# Designing a minibinder against a Roseovarius tail terminator

The target is a tail terminator protein from Roseovarius, or possibly one domain of it. The site combines a short helix, the face of a β-sheet and neighboring loops. All structures and binding effects described here come from computation and are not experimental results.

Target sequence: MSAPVLSLAPIVARIEAAALYRSVGGAADMRRAAQSGAMGSPLAFVMPGAEATRPSGMVGGTQHSSVTARFIVVTLAEDIRHDAGLRAVSQLEEVRAGLLSALAGWGPDYADGPVSHLSGQLVTGPLPGGLLGWQDEFSLRFRRRLTTGG

Starting binder, 92 residues: SEEEEKIKKEEKKERKKLIKIKKKLEKMLKKAEKKDDSEENKEKIAQLKEAIAEIDLFLEELDKDGDDSEDYKKLLLVIIVVYLKYRFNIPN

The two are predicted to dock like this:
């Protein structure tokens, strides 16, 4: 099936269904999610990245294209929540493992197959006290159909 | 304290990153303004202008003294930088 654009809504819904995060924010509600995030963790922010389009041919007056799109999930988690002895890296790793498991082998209905994990890295910056951040980058593919001449 | 000074230095660094992103978006805007009059290009120009304006407003907010939560602004600053780099495909 084809899709006109990258849609993050079904990705957010999948992550929400995994019940890993106190809150999952998208690009449209980033300020509100950040305000809410100062009150608790763990948090996720799901954000679109770049698209790369490759024309795959013409069928009738319609241009078919293969689109590779990227998105990221930023996980924010607290260092050691209390005297339980848990390490912040351990909690972050647990939530991230859940995220990777929730997306493994899965793609939104409009995609040509499952999302692929591309990379992970620490998020640096002036995070409020006790928070560590991790960025996981994913890609997915879908087809786009454009009617030529108008 | 030493922890407070570290966070202030990190905030200053992140603010500089946001300023660099703004400059990159301005260059992209100038390039887009020289291109064709397609509706796709017009929409790209509008998106770039909106992003630049939002960065300016946020930088002004960071400079103000007030009763806003400092913690949420720091968190938002980090997230906005990540967002803009990926939204506009800006290299590190």
């Amino acid at each position: 099936m084809s899709a006109p654009v990258l849609s993050l809504a079904p990705i957010v819904a999948r992550i929400e269904a995994a019940a890993l995060y106190r809150s999952v924010g998208g690009a449209a509600d980033m300020r509100r999610a950040a305000q809410s995030g100062a009150m608790g963790s763990p948090l996720a922010f799901v954000m679109p990245g770049a698209e790369a389009t490759r024309p795959s041919g013409m069928v009738g007056g319609t241009q078919h294209s293969s689109v590779t799109a990227r998105f990221i999930v930023v996980t924010l988690a607290e260092d050691i929540r209390h005297d339980a002895g848990l390490r912040a890296v351990s909690q972050l790793e647990e939530v991230r493992a859940g995220l990777l498991s929730a997306l493994a082998g899965w793609g939104p209905d409009y995609a040509d197959g499952p999302v692929s994990h591309l990379s992970g890295q620490l998020v640096t910056g002036p995070l409020p006290g006790g928070l560590l951040g991790w960025q996981d980058e994913f890609s997915l593919r879908f087809r786009r159909r454009l009617t030529t001449g108008g | 304290s030493e922890e407070e000074e570290k966070i202030k230095k990190e905030e200053k660094k992140e603010r500089k990153k946001l300023i660099k992103i703004k400059k990159k978006l301005e260059k992209m805007l100038k390039k887009a303004e020289k291109k064709d009059d397609s509706e796709e290009n017009k929409e790209k120009i509008a998106q770039l202008k909106e992003a630049i304006a939002e960065i300016d407003l946020f930088l002004e907010e960071l400079d103000k003294d007030g009763d806003d939560s400092e913690d949420y602004k720091k968190l938002l600053l980090v997230i906005i930088v990540v967002y803009l780099k990926y939204r506009f495909n800006i290299p590190n």

At the start, the binder's helix 3 lies across the site. Its L75, L76, I79 and Y83 cover a nonpolar patch that includes target M30, A34, F45 and M47. Glutamates on helix 1 rest against target P126, while E61 on helix 2 forms a salt bridge with target R31. Each trial mutates the running best, initially this design, and is compared with it.

## Helix 3 and its surroundings

Trial 1 makes L76→M: a worse binder, by prediction. The binder's leucine packs against target M30, R31 and A34, whereas methionine keeps only M30. Binder Y72 also loses target Q35, and binder I79 loses target M47. A branched side chain probably fills this space better than a flexible, linear one.

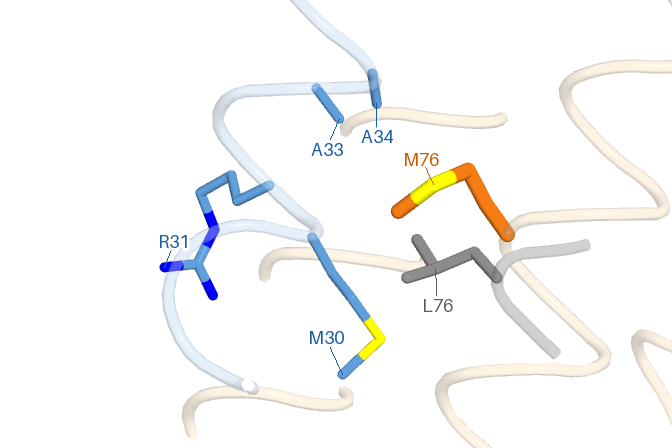
L76→M beside target M30, R31, A33 and A34, with the old side chain gray, the new one orange and target residues blue. In every panel, a dashed line is a polar contact in that particular model; some don't hold up in repeat predictions, and the text doesn't count them.

In terms of predicted binding, trial 2, with Y72→W, I80→Y and Y86→L, is a step backward from the running best. Tryptophan trades target Q35 for A34, and position 80 loses its marginal touch on target M30. Y86 spans target P48, G49, I72 and E137, but leucine reaches only I72. Reduced coverage may contribute, although no single mutation can be blamed.

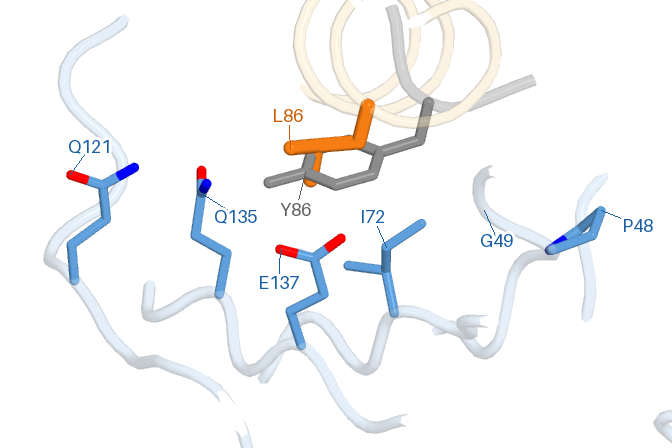
Y86→L with target P48, G49, I72, Q121, Q135 and E137.

Against the running best, the D71→A variant of trial 3 is predicted to lose heavily on affinity. The aspartate on helix 3 lies against target P128, and with alanine the model cannot place the binder reliably. That contact hardly explains so large an effect. The carboxylate might also stabilize the binder's own helix.

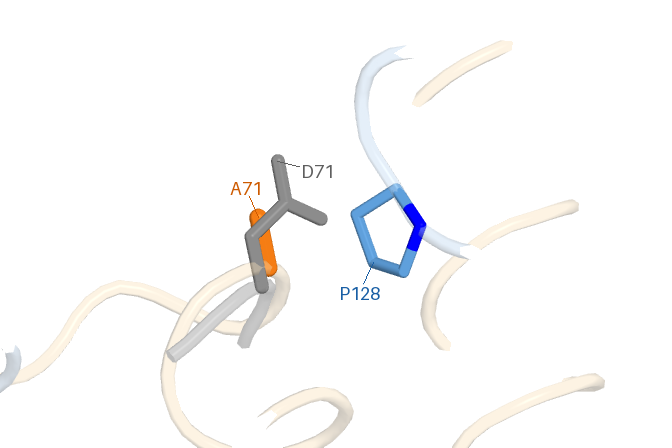
D71→A next to target P128.

Trial 4 makes E39→G on helix 2: essentially no change in predicted binding. Neither residue holds a lasting contact with the target, though binder K74 now touches target P128. The position seems tolerant, but the mutation is not kept.

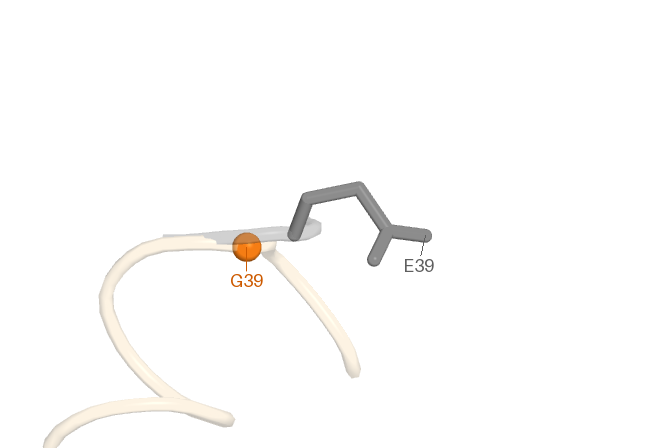
E39→G, with no target residue near enough to draw.

For modelled binding, Y72→F in trial 5 is a setback. Phenylalanine keeps the packing against target Q35 and adds A34, so lost contacts are not the explanation. Only the hydroxyl has been removed, which suggests that a polar tip suits this ring's surroundings.

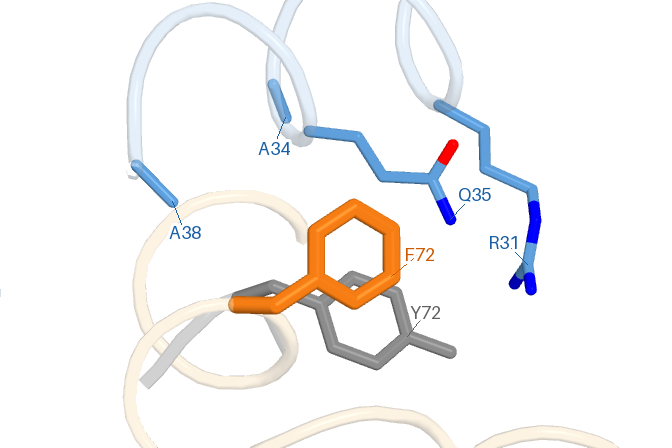
Y72→F among target R31, A34, Q35 and A38.

## The flanking helices and the sheet face

Compared with the running best, trial 6, carrying E10→K, E14→I and V82→A, has lower predicted affinity. Both new helix 1 residues leave target P126, as does binder E11. V82 only grazes the target sheet, while alanine settles against its M47. The binder shifts and forms a salt bridge from its E43 to target R144, which apparently does not make up for the lost loop contacts.

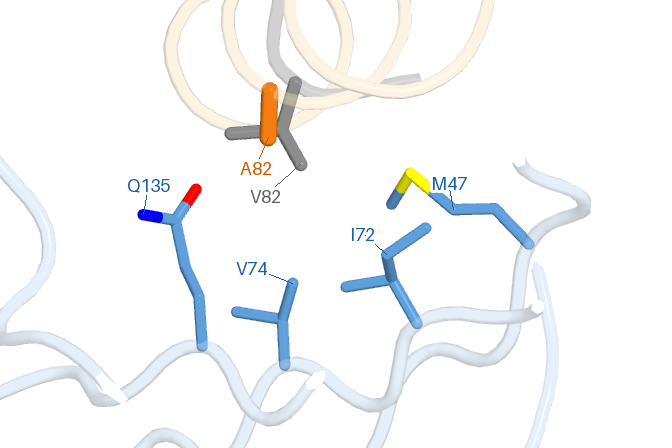
V82→A near target M47, I72, V74 and Q135.

Trial 7 makes F58→N on helix 2: a much worse binder in the model. Both side chains merely brush target R31, yet the salt bridge from binder E61 disappears, and binder I79 exchanges target F45 for target L76. The ring probably supports the helix packing that positions these residues, a job a small amide would do poorly.

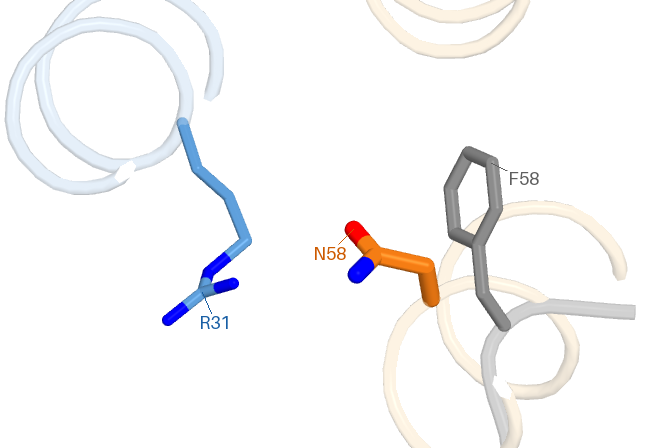
F58→N beside target R31.

In computed binding, trial 8, with Y72→R, I80→L and Y83→R, is a long step backward. R72 gives up target Q35 but hydrogen-bonds to the backbone of target A34, and L80 loses the slight contact with target M30. R83 keeps target A27 and M47, loses M30 and brings a positive charge close to target R31. Repulsion is a plausible cause, though it is not isolated.

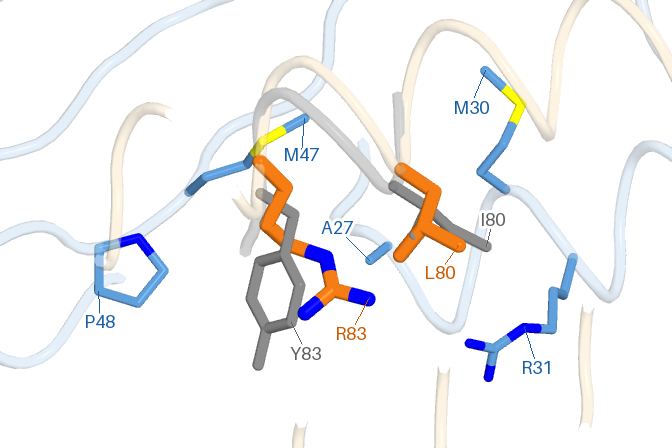
Y83→R and I80→L with target A27, M30, R31, M47 and P48.

Against the running best, trial 9's combination of E11→A, V78→I and Y83→E loses badly on predicted affinity. No dependable binding arrangement emerges. Originally, E11 and V78 both lie on the target's P126 loop, and Y83 covers target A27, M30 and M47. Like arginine, glutamate would put a charge on that nonpolar patch, but the other mutations may also matter.

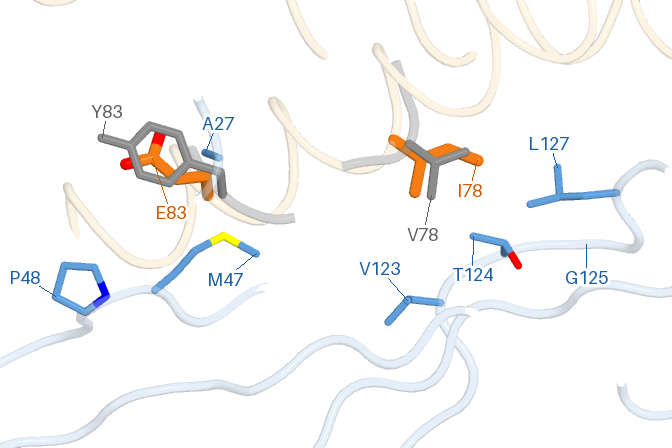
Y83→E and V78→I with target A27, M47, P48, V123, T124, G125 and L127.

Trial 10 combines E10→Q, E14→Q and V82→I: a far worse predicted binder. Both glutamines still touch target P126, and isoleucine packs against target V123 and Q135. However, binder E11 loses target P126, Y83 loses target M30, and Y86 loses target G49. Either removing charge or adding bulk could have unsettled the fit.

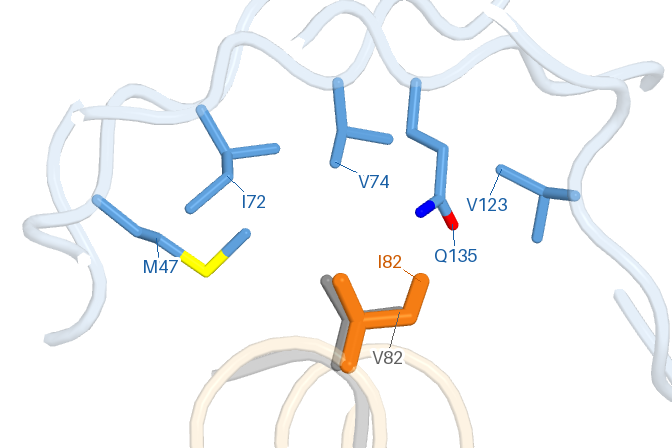
V82→I among target M47, I72, V74, V123 and Q135.

## Along the length of helix 3

In terms of predicted binding, Y86→N in trial 11 is an improvement over the running best. Asparagine keeps only target I72 from the tyrosine's packing partners, but its backbone hydrogen-bonds to that of target A50. Binder R87 also bonds to the backbone of target G49, and binder I79 moves from target M47 to V74.

A small polar residue may let the helix end approach the strand's backbone. Leucine, tried with other mutations, makes no such bond, so shrinking the side chain may not suffice. Y86→N is carried forward.

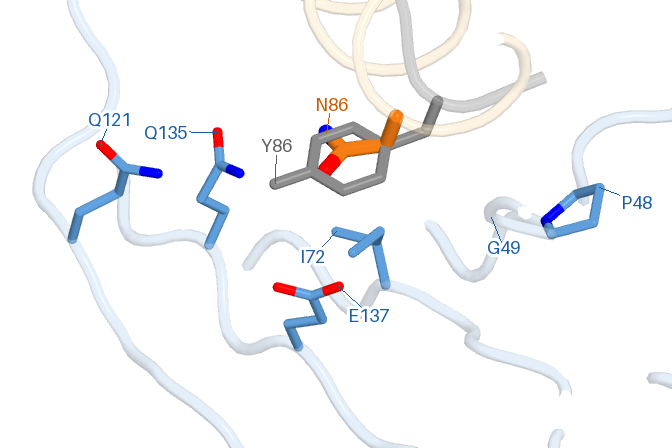
Y86→N with target P48, G49, I72, Q121, Q135 and E137.

Against this new running best, the E14→Q, F58→W and D71→V variant of trial 12 is expected to lose greatly on affinity. The model finds no convincing placement for it. The original residues touch target P126, R31 and P128, respectively. Replacing D71 is a likely contributor, given the similar result with alanine alone, but tryptophan could also crowd the binder's helices.

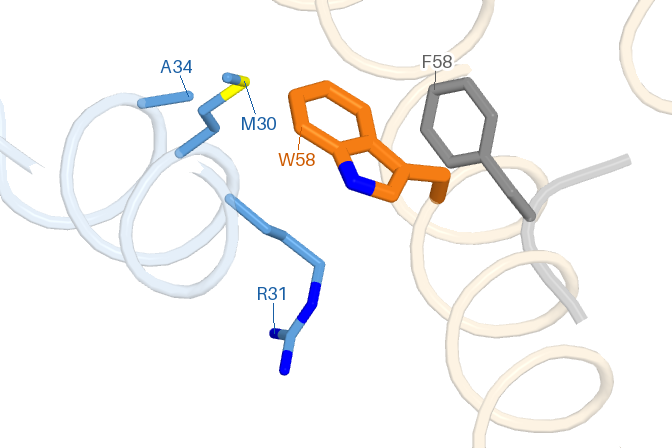
F58→W near target M30, R31 and A34.

Trial 13 combines E39→G, S69→K and L75→T: a better binder, by prediction. G39 stays clear of the target. S69 has no stable contact, whereas the longer lysine donates hydrogen bonds to the backbone of target Q35 and G37. L75 packs against target A34, F45, L76 and P128, while the smaller threonine meets target M39.

The binder shifts. Its Y72 leaves target Q35 for G37, A38, M39 and F45, and its L76 now sits on target A33, A34 and F45. Binder E54 hydrogen-bonds to the backbone of target M30, despite approaching the like charge of target D29. Since E39→G is neutral alone, the other mutations probably drive the gain, but their shares are unknown. All three are carried forward.

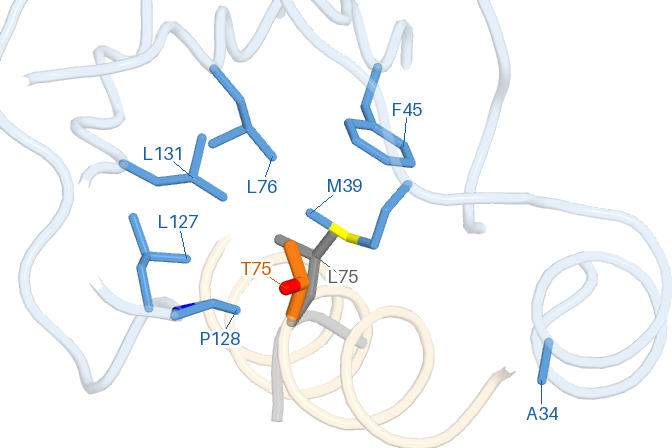
L75→T with target A34, M39, F45, L76, L127, P128 and L131.

## The target's loops and nonpolar center

For predicted binding, trial 14, with E11→I, E14→Q and Y72→A, is a major step back from the running best. Isoleucine leaves target P126, while glutamine stays on it. Alanine retains only target G37 from the tyrosine's broad footprint, and binder E54 loses its backbone bond to target M30. Removing the ring probably leaves a gap, though the helix 1 mutations may share responsibility.

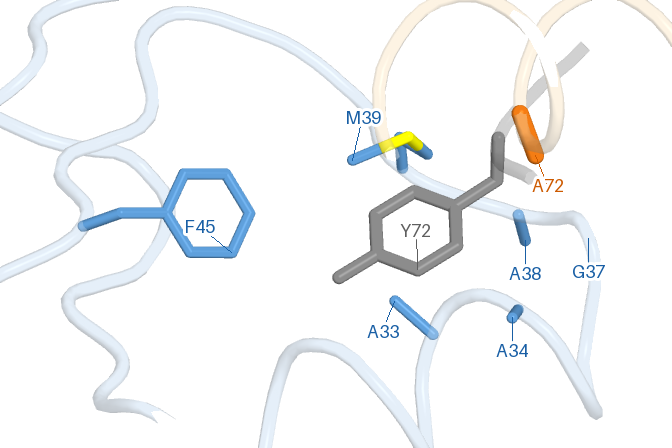
Y72→A with target A33, A34, G37, A38, M39 and F45.

Against the running best, trial 15's L76→M, I79→V and V82→I variant loses on modelled affinity. Methionine drops target A34. I79 reaches target F45, M47, V74 and L76, but the shorter valine keeps only F45. I82 adds target V74 and V123 to its contact with Q135, seemingly too little to offset the thinner central packing.

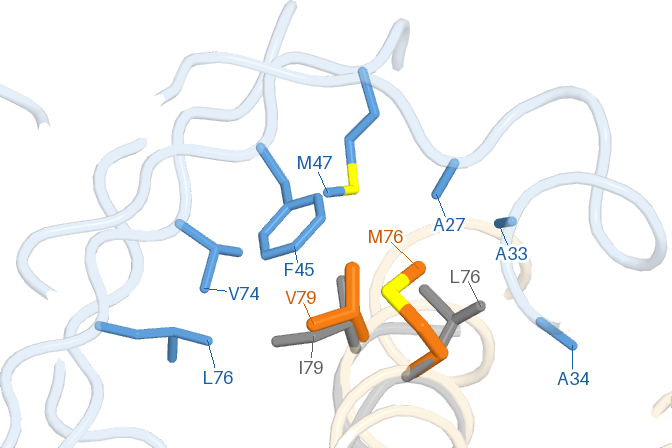
I79→V and L76→M with target A27, A33, A34, F45, M47, V74 and L76.

Trial 16 combines E14→Q, L76→M and I79→V: a much worse binder, as computed. Glutamine still touches target P126. Methionine trades target A33 for M30, and valine, now on target M30 and F45, again misses M47, V74 and L76. Binder E54 exchanges its backbone bond for a salt bridge with target R31. The larger loss than in trial 15 could reflect either E14→Q or the absence of V82→I.

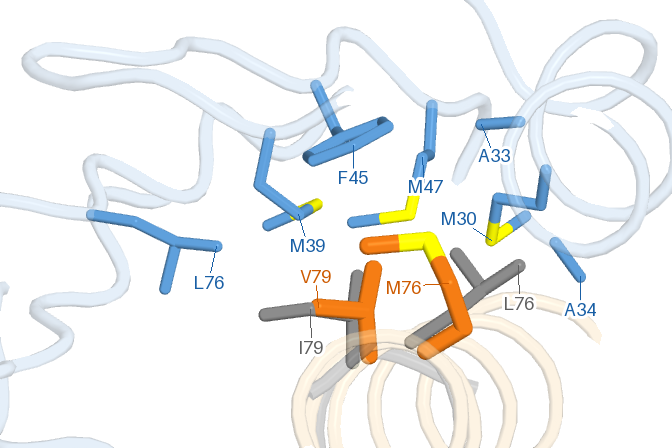
I79→V and L76→M with target M30, A33, A34, M39, F45, M47 and L76.

In terms of expected binding, E14→K in trial 17 falls far behind the running best. Lysine leaves target P126, binder E11 does likewise, and binder E54 loses its bond to target M30. Binder Y72 gains contacts with target A33 and A34, apparently without compensating. Proline has no charge, so the glutamate may act indirectly, perhaps by holding helix 1 in position.

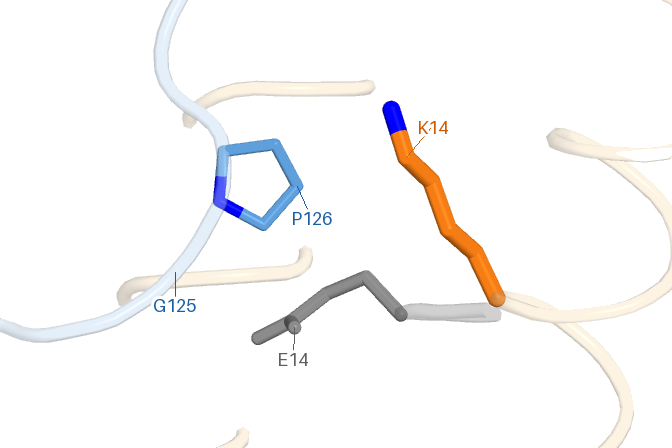
E14→K beside target G125 and P126.

## The whole interface

The overall best is the design from trial 13, carrying E39→G, S69→K, L75→T and Y86→N. It is predicted to bind far better than the starting design, with a confidently modelled interface.

Final sequence: SEEEEKIKKEEKKERKKLIKIKKKLEKMLKKAEKKDDSGENKEKIAQLKEAIAEIDLFLEELDKDGDDKEDYKKTLLVIIVVYLKNRFNIPN

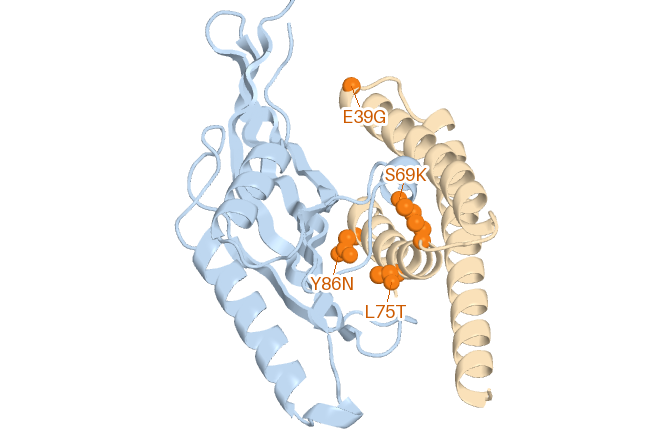
The final complex, with the target pale blue, the binder pale orange and side chains that differ from the start as orange spheres.

## What this target wants from a binder

The predictions favor a helix with a nonpolar center. Branched side chains at binder L76 and I79 cover target A34, F45, M47 and V74, flanked by tyrosines at 72 and 83. Binder V78 lies along the target's P126 loop, and F58 meets target M30 and A34.

Around this center, they favor polar groups that reach exposed target backbone: lysine at binder position 69, together with a small threonine at 75, and asparagine at 86, which appears to let R87 reach target G49. They also favor keeping the binder's acidic E14 and D71, and more tentatively E10 and E11, beside the target's P126 and P128.

The models argue against methionine at binder position 76, a small polar residue at 58, and removing the hydroxyl of Y72. On evidence from combined mutations only, they also disfavor a shorter side chain at 79 and a charge at 83.